# Side-chain swaps in a minibinder for a MucB/RseB domain

The target was a MucB/RseB N-terminal domain-containing protein from an Acidobacteriota bacterium.

Target sequence: MSADLALQTYHQRVTRQSAELASYSAIALVRVALPDTSQQGEFELERHYAAPHDLQFKAVRYTGDGFVKSNVITRLLQSEVDHVQKDDPSLTAISNANYKSSHKGSTDVGGRVVHIYQVKPRKKRPGLFKGRIYLDAHTGSLVRAEGSIVKSPSFFVKNIEFVQDYVDSGSFTFPTHIHSEARARFVGRTIVDVYQRDYQVVPTPVETARQAPSL

Starting binder: MTEEEKEEVKKLSEEGEKYAEKEIKDDDGDKYNFLFIPVYVDDDGKEYLAVIDLRPLAALLFNF

All structures and binding changes described here were predicted by computation, and none was measured.

## 1. V9K and E15Q

As far as predicted binding went, V9K with E15Q was detrimental relative to the parent, the best design so far. In the binder's first helix, Val9 had rested against target Phe156 and Phe186, and Glu15 against Phe155. The mutant could not be placed reliably. A charged lysine may have suited those aromatic rings poorly, and the parent was kept.

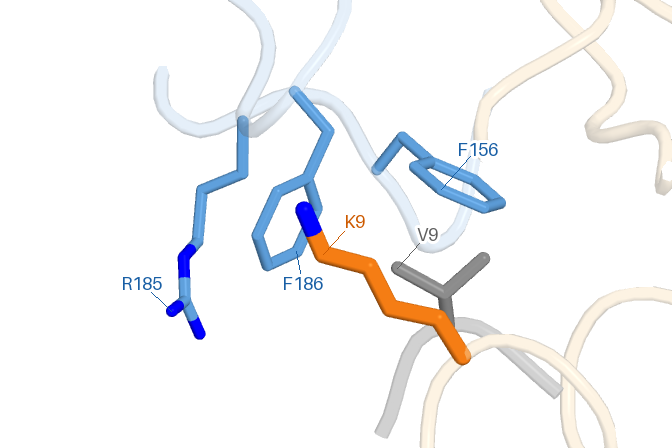
V9K near target Phe156, Arg185 and Phe186, overlaid on the parent's pose, with the old side chain gray, the new one orange and target residues blue. Only one of the repeated predictions is pictured each time, with dashes for its possible hydrogen bonds; only those that persist from model to model count as bonds in the text.

## 2. Y32P and L54N

With Y32P and L54N, predicted affinity worsened. Binder loop residue Tyr32 had touched target Gln78, whereas proline made no lasting contact. In the second helix, Leu54 had lain against target Arg75; asparagine hydrogen-bonded to Ser79 instead. The new bond apparently did not repay the lost packing, and both swaps were dropped.

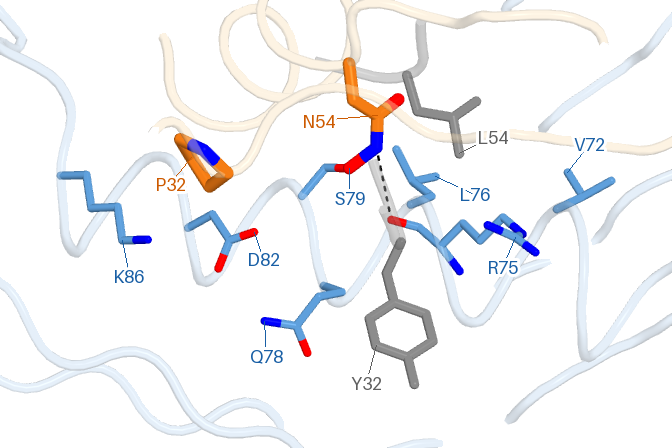
L54N and Y32P beside target Arg75, Gln78 and Ser79.

## 3. D53Y and L54Y

Following D53Y and L54Y, computed affinity decreased sharply against the parent. Binder Asp53, ending the second strand, had formed a backbone hydrogen bond with target Pro153, while Leu54 met Arg75. No dependable pose emerged. Two adjacent tyrosines may have been too bulky for this junction, and neither was retained.

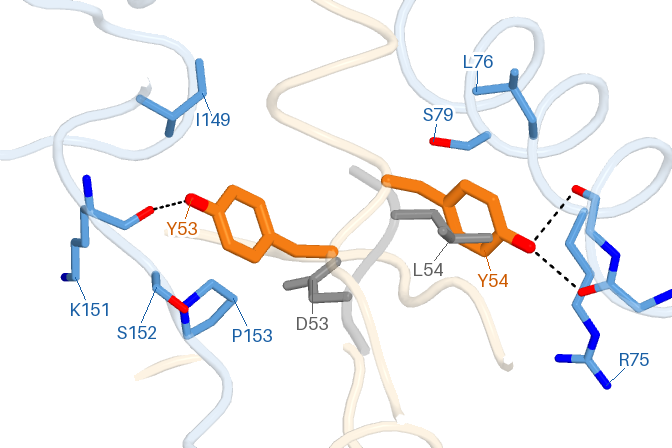
D53Y and L54Y near target Arg75, Leu76 and Pro153.

## 4. E5D and F62W

Given E5D and F62W, predicted binding rose. Binder Asp5 touched target Phe186 just as glutamate had. In the second helix, Trp62 kept phenylalanine's contacts with target Leu55, His83 and Val84, reached Tyr24 and Tyr49, and hydrogen-bonded to Glu80. An indole offers both a broader ring and an NH donor, which plausibly suited this pocket, although the swaps were not tested separately. This mutant became the parent.

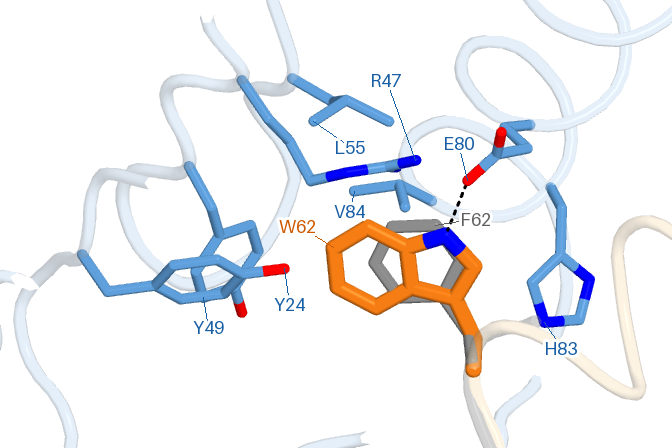
F62W among target Tyr24, Tyr49, Leu55, Glu80, His83 and Val84.

## 5. F34G and W62R

F34G with W62R greatly weakened modelled binding. Binder Phe34, in the first strand, had hydrogen-bonded through its backbone to target Arg75, and Trp62 had filled its pocket. The mutant's position was uncertain. Glycine may have loosened the strand, or arginine may have fitted the largely hydrophobic pocket badly. The parent stayed.

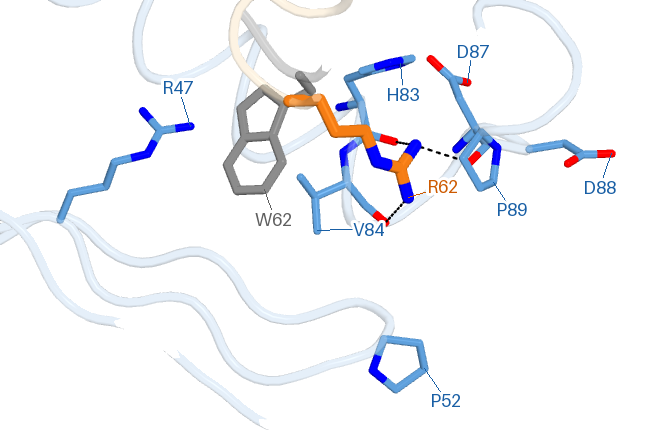
W62R near target Arg47, His83 and Val84.

## 6. E15P and D53N

The predicted outcome for E15P with D53N was a large loss against the parent. Binder Glu15 and Asp53 had contacted target Phe155 and Pro153, respectively, but the mutant yielded no trustworthy complex. Proline lacks the backbone NH that a helix needs, making it a plausible cause, though D53N could have contributed. Both were discarded.

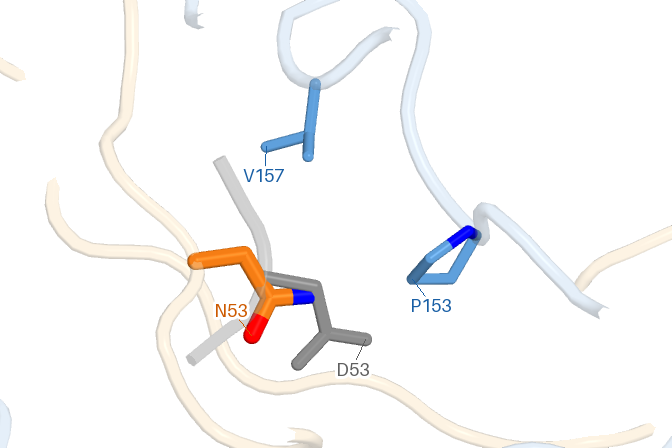
D53N beside target Pro153 and Val157.

## 7. D30K

For predicted binding, D30K was beneficial. Binder loop residue Asp30 had sat close to target Asp82, placing two negative charges together. Lysine made no persistent contact in this model, so relief of repulsion was the likeliest explanation. The swap was carried forward.

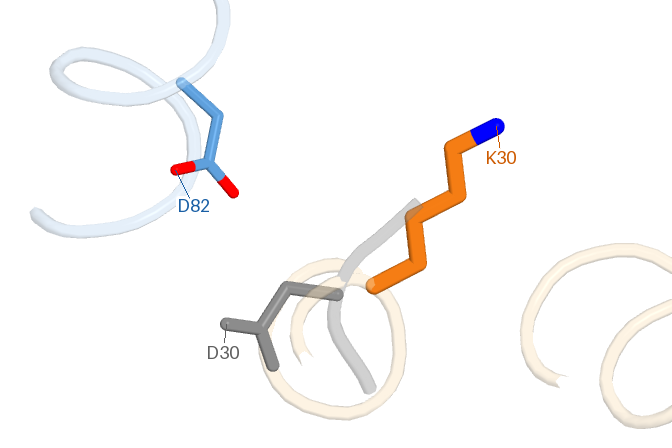
D30K near target Asp82.

## 8. I37Y

With I37Y, computed affinity worsened. Binder Ile37, in the first strand, had leaned on target Val187. Tyrosine kept that contact and reached Phe67, but binder Asp27 lost a salt bridge to target Lys86, and binder Asn33 its hydrogen bond to target Asp82. The larger ring may have shifted the binder, so isoleucine was retained.

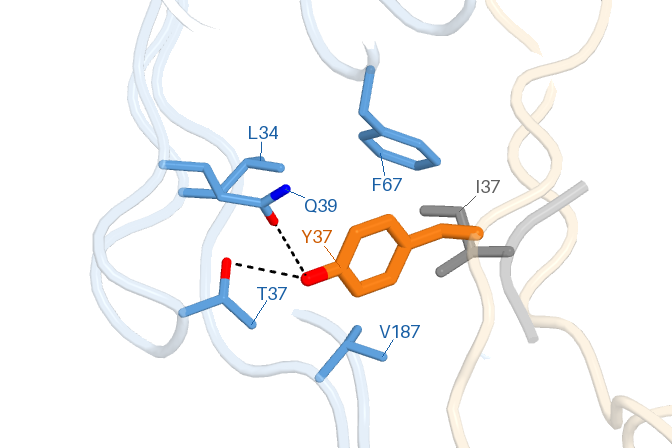
I37Y beside target Phe67 and Val187.

## 9. W62H and F64Q

After W62H and F64Q, predicted affinity decreased relative to the parent. The smaller binder His62 no longer reached target Tyr24 or Leu55. At the binder's C-terminus, Gln64 gave up phenylalanine's contacts with target Phe174 and Pro175, moving to Val14 and Thr173 and hydrogen-bonding to Tyr10 and Gln17. These bonds seemingly failed to replace the lost aromatic packing, and the parent remained.

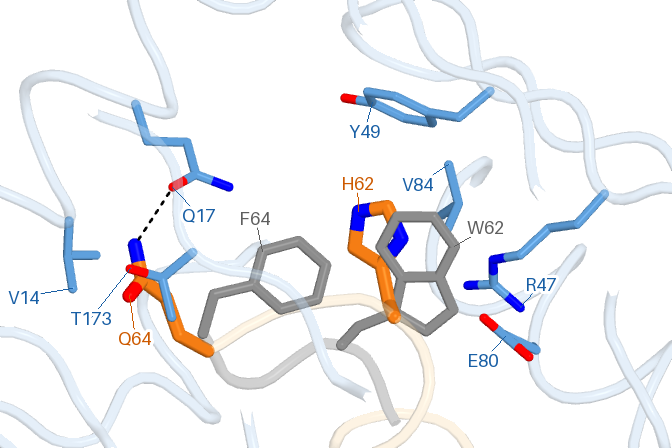
W62H and F64Q near target Val14, Gln17, Tyr49, Glu80 and Thr173.

## 10. V9I and F34Y

Modelled binding dropped given V9I and F34Y. Binder Ile9 touched target Phe186 but lost valine's contact with Phe156, while binder Tyr34 preserved the backbone bond to target Arg75. The bond between binder Asn33 and target Asp82 also disappeared. Even small additions may have disturbed the fit, and neither was adopted.

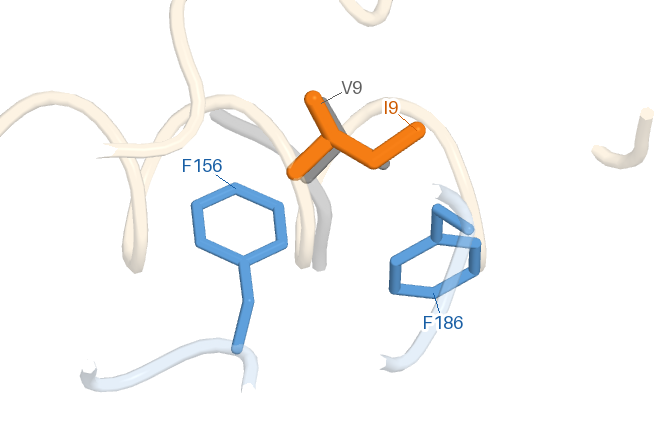
V9I beside target Phe156 and Phe186.

## 11. E15K and Y32S

E15K with Y32S strengthened predicted binding. Binder Lys15 still lay against target Phe155, and Ser32 still touched target Gln78. Elsewhere, binder Asp53 regained its backbone bond to target Pro153, while binder Pro56 and Leu60 each lost a contact. These changes did not clearly explain the gain. Both swaps entered the new parent.

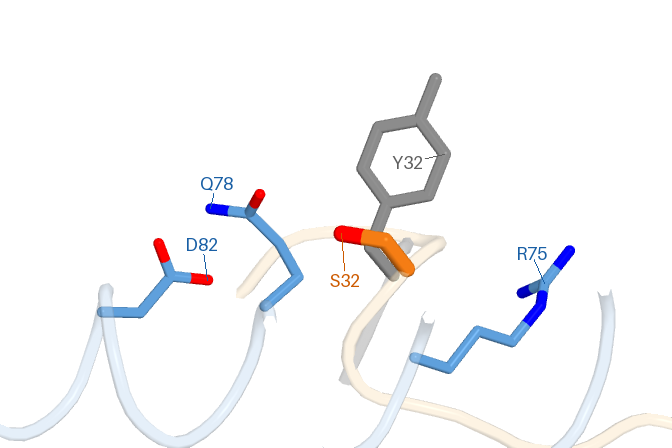
Y32S near target Arg75, Gln78 and Asp82.

## 12. N33D and W62H

Compared with the parent, N33D with W62H was a large predicted loss. Binder loop residue Asn33 had hydrogen-bonded to target Ser79 and Asp82; aspartate kept the first bond but brought a like charge near Asp82. Binder His62 lost target Tyr24, Leu55 and Glu80. Repulsion and an underfilled pocket probably both mattered, and the mutant was set aside.

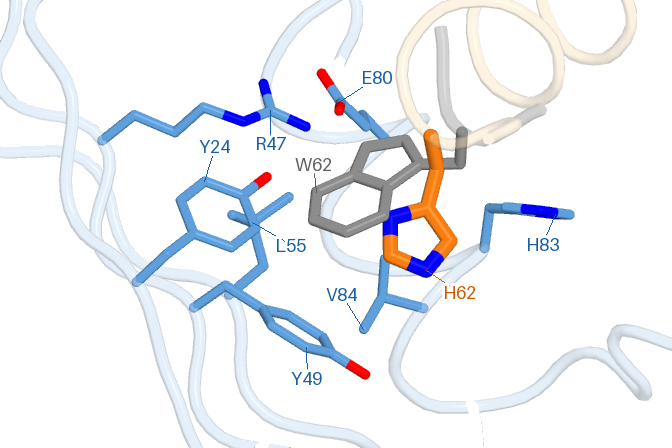
W62H among target Tyr24, Tyr49, Leu55, Glu80, His83 and Val84.

## 13. L35I and V39I

As for computed binding, L35I with V39I was strongly detrimental. In the binder's first strand, Leu35 had met target Val72, and Val39 had met Phe156 and Phe186. Ile35 only grazed target Phe186, and Ile39 held no stable contact. Hydrophobicity was conserved, so side-chain shape presumably mattered. The parent was unchanged.

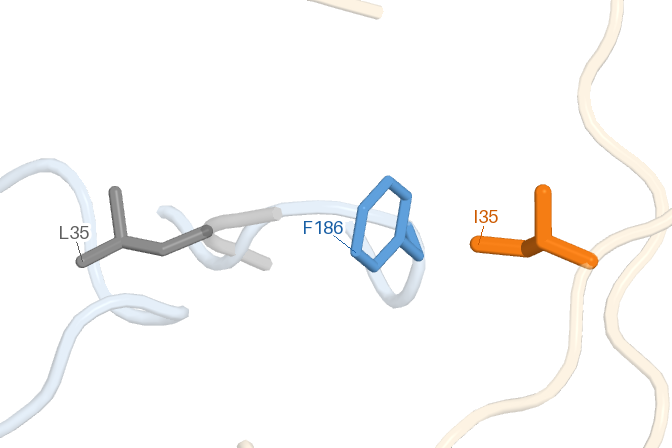
L35I near target Phe186, with the parent overlaid on the mutant's pose.

## 14. V9L and W62F

With V9L and W62F, predicted affinity worsened greatly. Binder Leu9 kept both of valine's aromatic partners, although binder Val39 lost target Phe186. Binder Phe62 lacked tryptophan's contacts with target Tyr24 and Tyr49 and its hydrogen bond to Glu80. This again suggested a preference for indole, though V9L could have shared the cost. Neither swap was kept.

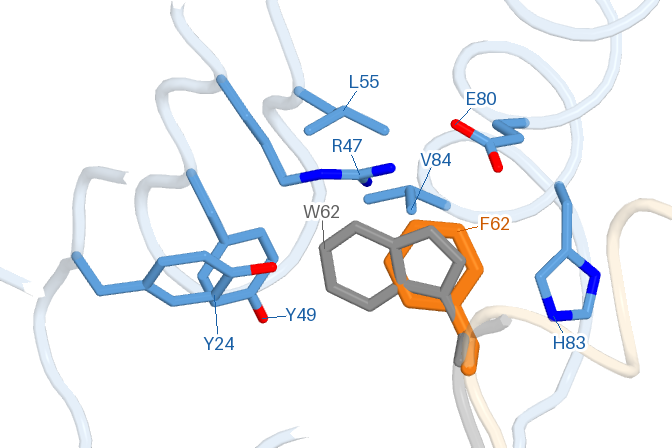
W62F among target Tyr24, Tyr49, Leu55, Glu80, His83 and Val84.

## 15. N33A and L54K

Following N33A and L54K, modelled affinity fell steeply against the parent, and no convincing pose was found. Alanine could not supply binder Asn33's side-chain hydrogen bonds to target Ser79 and Asp82. Lysine put a positive charge where binder Leu54 had met target Arg75. Either could have been responsible, and both were dropped.

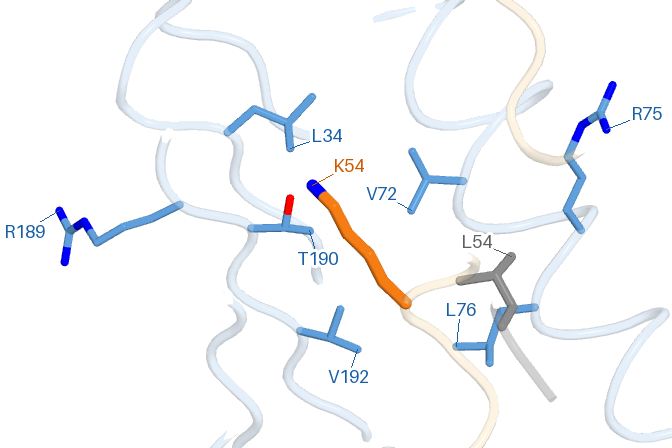
L54K near target Val72, Arg75 and Leu76, overlaid on the parent's pose.

## The final design

The best design was the mutant from trial 11, carrying E5D, E15K, D30K, Y32S and F62W. It was predicted to bind far better than the starting binder, with a confidently modelled interface in which its Lys30 formed a salt bridge to target Asp82.

Final binder: MTEEDKEEVKKLSEKGEKYAEKEIKDDDGKKSNFLFIPVYVDDDGKEYLAVIDLRPLAALLWNF

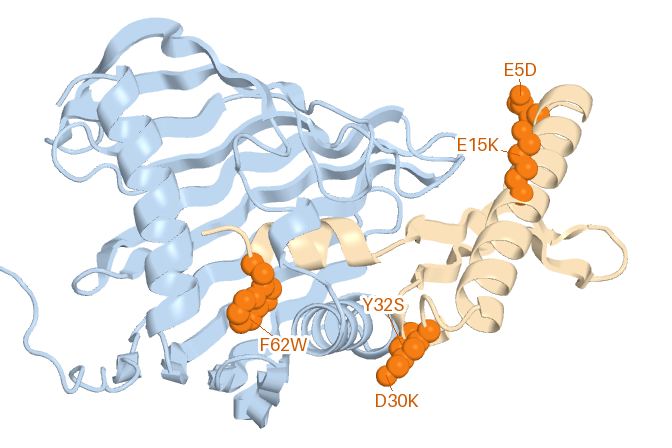
The final complex, with the target pale blue, the binder pale orange and side chains that differ from the start as orange spheres.

## What the target wants

The predictions favored tryptophan at binder position 62, filling the pocket of target Tyr24, Tyr49, Leu55, His83 and Val84 and hydrogen-bonding to Glu80. Nearby, binder Leu57, Leu60, Leu61 and Phe64 supplied further hydrophobic contact, although the three leucines were never varied.

Around target Phe156, Phe186 and Val187, the models favored compact aliphatic residues: Val9, Val39 and Ile37 of the binder. They also favored leucine at binder positions 35 and 54, against target Val72 and Arg75. Near target Asp82, the preferred binder residues were lysine at 30 and the neutral hydrogen-bonding asparagine at 33. Backbone bonds from binder positions 31, 34, 51 and 53 tied it to target Arg75, Ser154 and Pro153.

The predictions argued against negative charge near target Asp82 and, on the binder, against extra bulk at 9, 37 or 39, smaller rings or arginine at 62, and polar or bulky replacements at 54. Only D30K and I37Y were tested alone, so the other preferences were inferred from paired swaps or from contacts.